Researcher: The target is a putative pterin-4-alpha-carbinolamine dehydratase, with the sequence MAVEPLSAKEIEDRLAELPGWSLDGDRLTRTYRLPSHFAATALVVHVARIQDELDHHSDLTLGYHTVSLSVHTHSAGGTVTEKDFELARRVEDIAPGHGPH

The starting minibinder is SGDIDELEAELLSGMDDASRKLAKEYIDIYKEAAEEEGSDDPDTVFEVLKKEISAGKYGKKRDMLKGVILLLALKLKERRARRAQQ

Predicted complex (target, then binder):
């Protein structure tokens, strides 16, 4: 399935609705800081489940007190698409309930 | 007792105090659901808790609990799979 890359303006508009997310090169990025390793682990597993539900995955990294995402669409040449923002919105919907700083 | 008690001991042994307190709170919720349901099957307990979360039982703990029960179910299944291969 062909997925169209988003324009710079389209990315800017969507990022305005996702405080804490950034465009870093051709990727959307977000790092959540948690009060404990257990909390970070619970969040990373929850995010992994969302990625499987959407059939859209990121570079998802568990640090000691952090969870980081770096998201792009490889089938669109490694650029940002609407699928990346769908994932970002879904993650942002549940991340506050995990108690990040 | 059983698999969840062994997993709890394993998880808590490597945690600092803040992590241990938080983990125990959510693991106790899992254990209570398992006892009430009369089942130690992770999929059964997960589905019970998922329904209770959807019904609003846990309030602001909803998202964190969902993450924790996913983690516990995964770890319990992993432990079962490892033992079956030995």

Modeller: Every structure and every effect on binding here comes from computation, not experiment.

Researcher: What does L70Q do in the binder's fourth helix?

Modeller: Predicted affinity falls sharply. Binder Leu70 rests against target Val45 and Arg49, whereas the glutamine candidate has no reliably modelled binding position. An amide probably suits valine and the hydrocarbon stem of arginine less well. The starting design remains the parent.

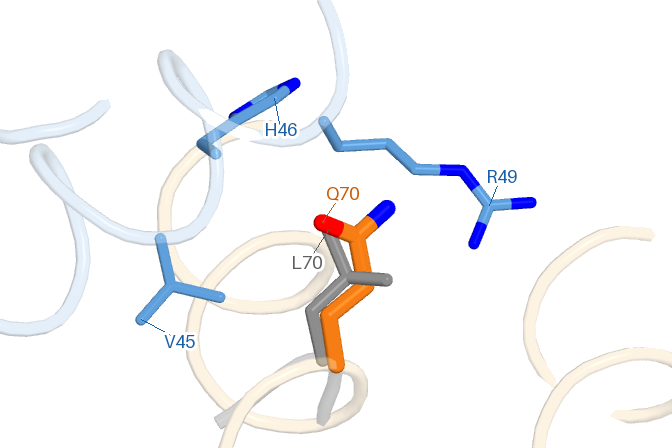
L70Q beside target Val45, His46 and Arg49, with the old side chain gray, the new one orange and target residues blue. In every panel, a dashed line is a polar contact in that particular model; the text counts only contacts that most of the models share.

Researcher: And D63S, in the same helix?

Modeller: It is predicted to diminish binding greatly. Binder Asp63 lies against target Ile94 and Gly97 and has a backbone hydrogen bond with target His98. With serine, the complex becomes uncertain. Aspartate's shape or charge may help hold that local geometry.

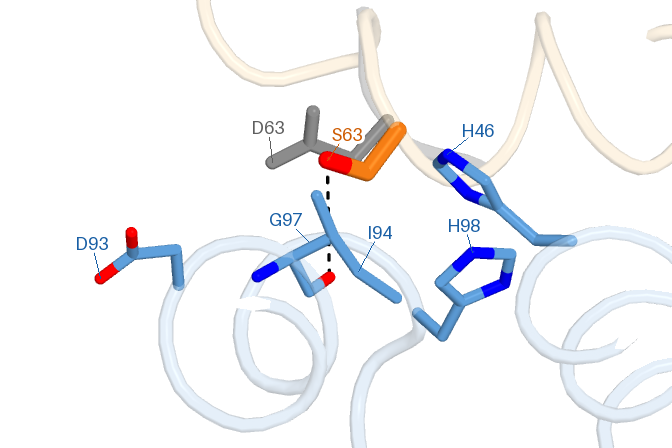
D63S with target Ile94, Gly97 and His98.

Researcher: How does L70F fare?

Modeller: This candidate is expected to be a much weaker binder, and its placement is unresolved. Phenylalanine is hydrophobic too, so the fit against target Val45 and Arg49 seems to depend on leucine's shape as well.

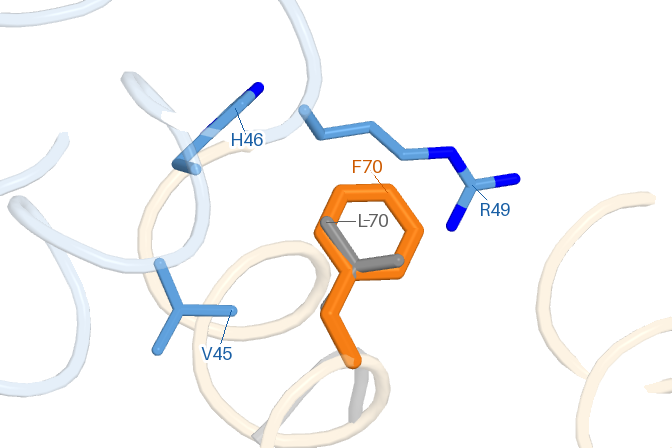
L70F with target Val45, His46 and Arg49.

Researcher: What about M64K, also in the fourth helix?

Modeller: Predicted affinity is far lower. Binder Met64 nestles among target Phe38, Ala39, Ala42 and His98. Lysine gives no dependable arrangement, plausibly because burying a charge in that largely nonpolar patch is costly.

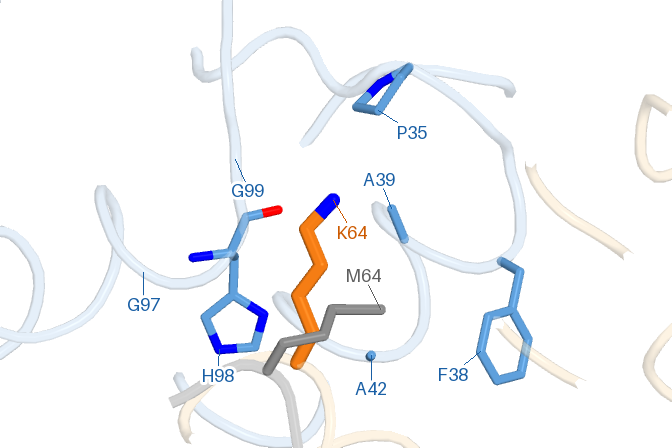
M64K laid onto the parent's pose, with target Phe38, Ala39, Ala42 and His98.

Researcher: What happens with A23L, in the second helix?

Modeller: Predicted affinity falls steeply. Binder Ala23 touches target Phe38, and its methyl group may be all there is room for. Crowding is only an inference, since the leucine candidate cannot be placed with confidence.

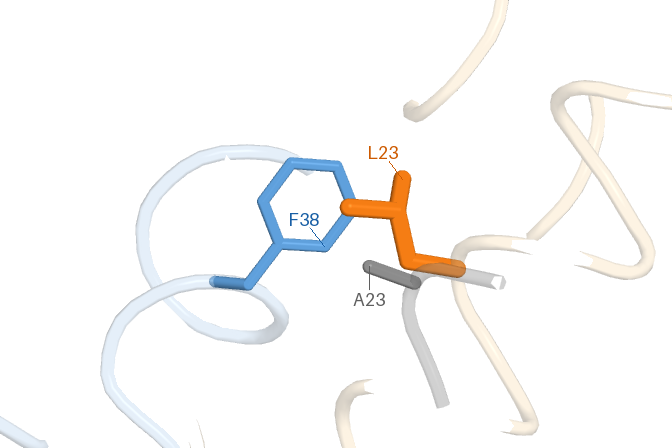
A23L with target Phe38.

Researcher: And D63R?

Modeller: It is expected to be a far weaker binder, with no clear docking arrangement. A long, positive side chain replaces a short, negative one beside target Ile94 and Gly97, so either size or charge could be responsible.

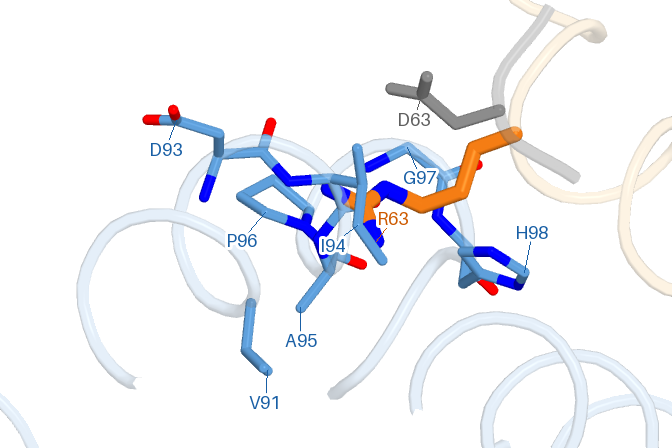
D63R laid onto the parent's pose, with target Ile94, Gly97 and His98.

Researcher: What does K66H do in the fourth helix?

Modeller: The mutation is predicted to diminish binding severely. Binder Lys66 lies along target His46, while the histidine candidate has no trustworthy pose. A stiff ring may be unable to follow the surface as a flexible chain does.

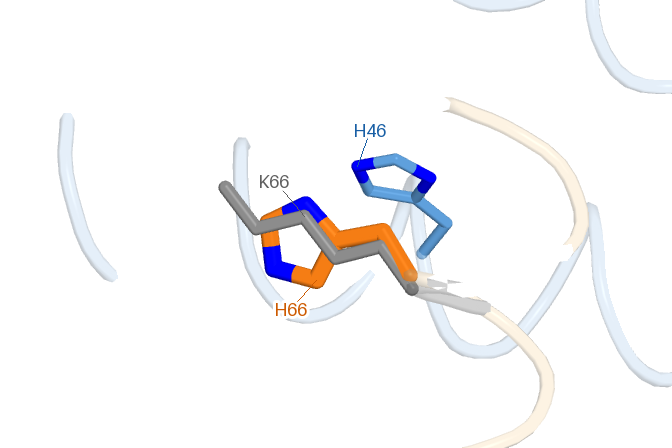
K66H with target His46.

Researcher: How about D63T?

Modeller: Predicted affinity is much lower, and the contacts with target Ile94, Gly97 and His98 can no longer be assigned. Threonine is close to aspartate in size, which suggests that similar bulk is insufficient here.

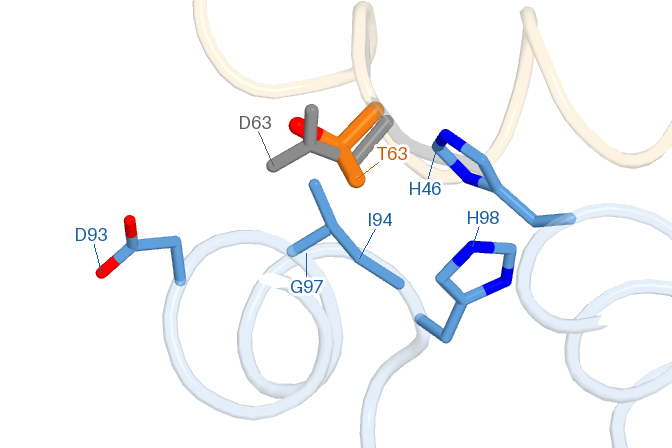
D63T with target Ile94, Gly97 and His98.

Researcher: And S19H, in the second helix?

Modeller: Predicted affinity falls a long way. Binder Ser19 only grazes target Ser36, His37 and Phe38, so its contacts hardly explain the loss. A ring might obstruct the target's approach, but the candidate's structure is too uncertain to tell.

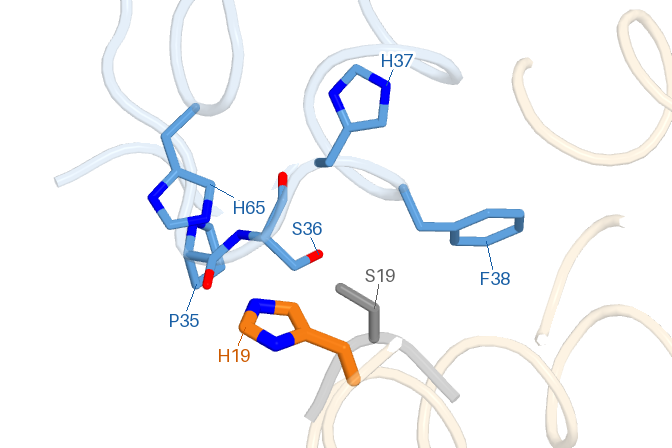
S19H laid onto the parent's pose, with target Ser36, His37 and Phe38.

Researcher: What comes of L70S?

Modeller: A much weaker binder is expected, again without a settled pose. Serine is probably too short and polar to cover target Val45 and Arg49. Together with glutamine and phenylalanine, it points to a preference for a medium-sized aliphatic side chain.

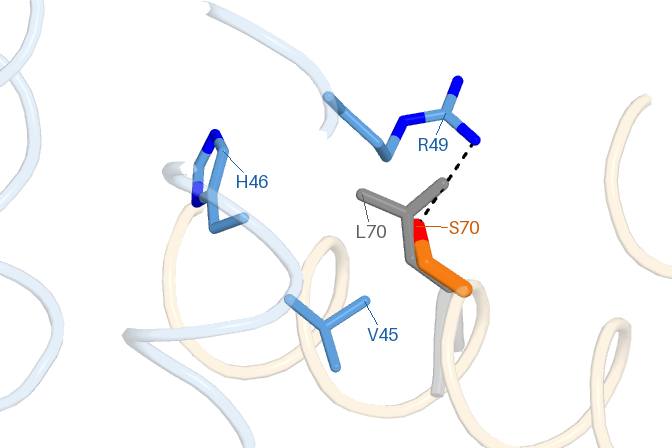
L70S with target Val45, His46 and Arg49.

Researcher: What about L71A, next door?

Modeller: It is predicted to diminish binding greatly. Binder Leu71 reaches target Phe38, Thr41 and Val45. The alanine candidate finds no convincing fit, presumably because trimming the side chain leaves that surface uncovered.

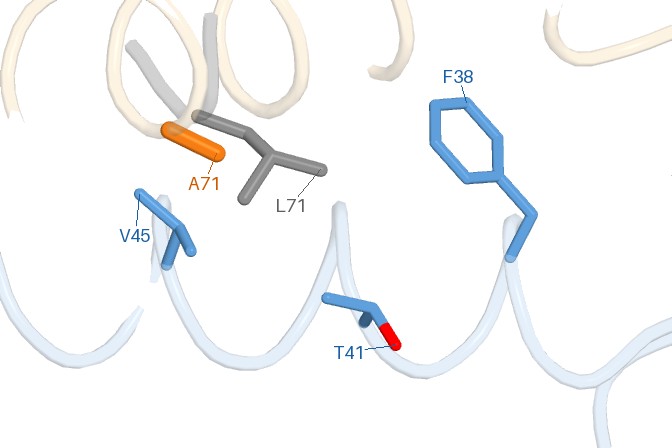
L71A with target Phe38, Thr41 and Val45.

Researcher: And D63W?

Modeller: Predicted affinity is far lower, and the binding position is undefined. Tryptophan could crowd target Ile94 and Gly97, but small replacements also do badly, so losing aspartate itself is the likelier common cause. The parent is still the starting design.

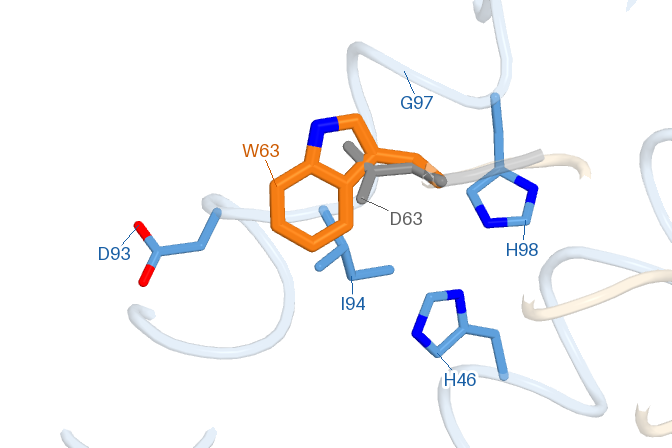
D63W laid onto the parent's pose, with target Ile94, Gly97 and His98.

Researcher: How does L71M fare?

Modeller: Predicted affinity rises. Binder Met71 keeps leucine's contacts with target Phe38 and Thr41 but gives up Val45, and binder Met64 loses touch with target Ala42. Those losses do not explain the gain, though flexible, nonpolar methionine may settle more comfortably. This candidate becomes the parent.

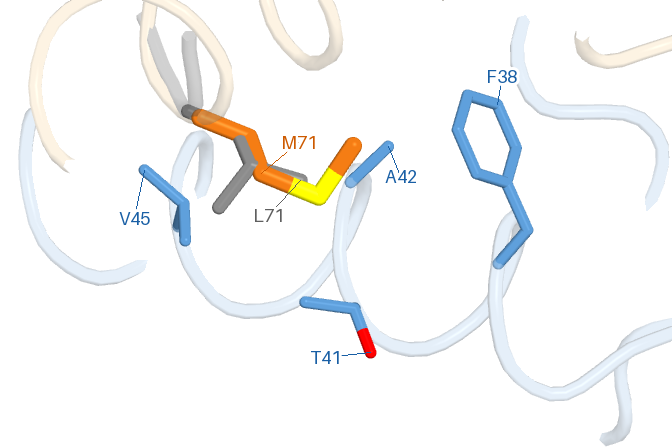
L71M with target Phe38, Thr41, Ala42 and Val45.

Researcher: What does D63S do on this parent?

Modeller: Predicted affinity falls sharply here too. In this parent, binder Asp63 has backbone hydrogen bonds with target His46 and His98 and still meets Ile94 and Gly97. Serine leaves the complex unresolved, so L71M apparently does not relieve the dependence on aspartate.

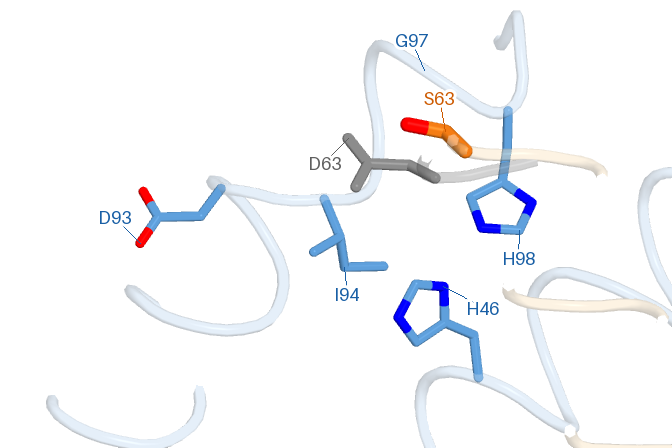
D63S with target His46, Ile94, Gly97 and His98.

Researcher: And M15S, in a binder loop?

Modeller: It is predicted to boost binding. Binder Met15 leans on target Phe38, whereas Ser15 makes no lasting contact with the target. Binder Leu11, in the first helix, now meets that ring, perhaps because the smaller residue makes room. The new parent carries both M15S and L71M.

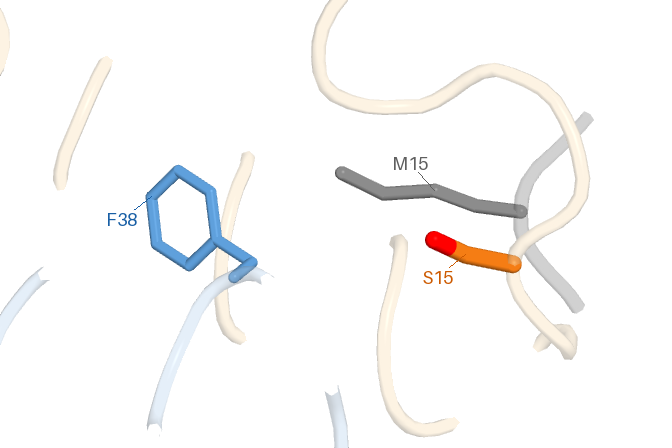
M15S with target Phe38.

Researcher: What about K66E?

Modeller: Predicted affinity is essentially unchanged. Binder Glu66 rests on target His46 just as lysine does. Given the histidine result on the earlier parent, a flexible chain seems to matter more than the sign of its charge. The parent keeps Lys66.

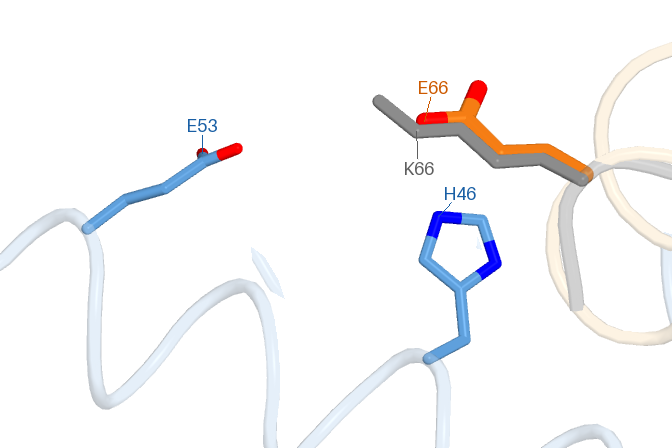
K66E with target His46 and Glu53.

Researcher: Which design ranks highest overall?

Modeller: The one with M15S and L71M, which has a confidently modelled interface and far higher predicted affinity than the start. Its sequence is SGDIDELEAELLSGSDDASRKLAKEYIDIYKEAAEEEGSDDPDTVFEVLKKEISAGKYGKKRDMLKGVILMLALKLKERRARRAQQ

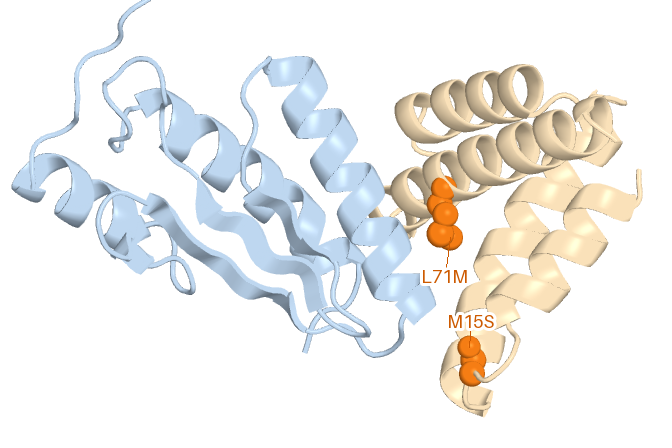
The final complex, with the target pale blue, the binder pale orange and the side chains changed by M15S and L71M as orange spheres.

Researcher: What does this target want from a binder?

Modeller: The predictions favor a nonpolar cradle around target Phe38, formed by binder Leu11, Ala23, Ile27, Met64, Val68 and Met71. The binder's fourth helix carries most of the interface. There they favor aspartate at 63 by target Ile94, Gly97 and His98, methionine at 64, a flexible chain of either charge at 66 against target His46, and leucine at 70 against target Arg49. Methionine is preferred to leucine at binder position 71, while positions 15, 19 and 23 do better with the smaller residues tried.

They argue against replacing binder Asp63, putting lysine at 64 or histidine at 66, making 70 polar or aromatic, trimming 71 to alanine, and adding bulk at 19 or 23.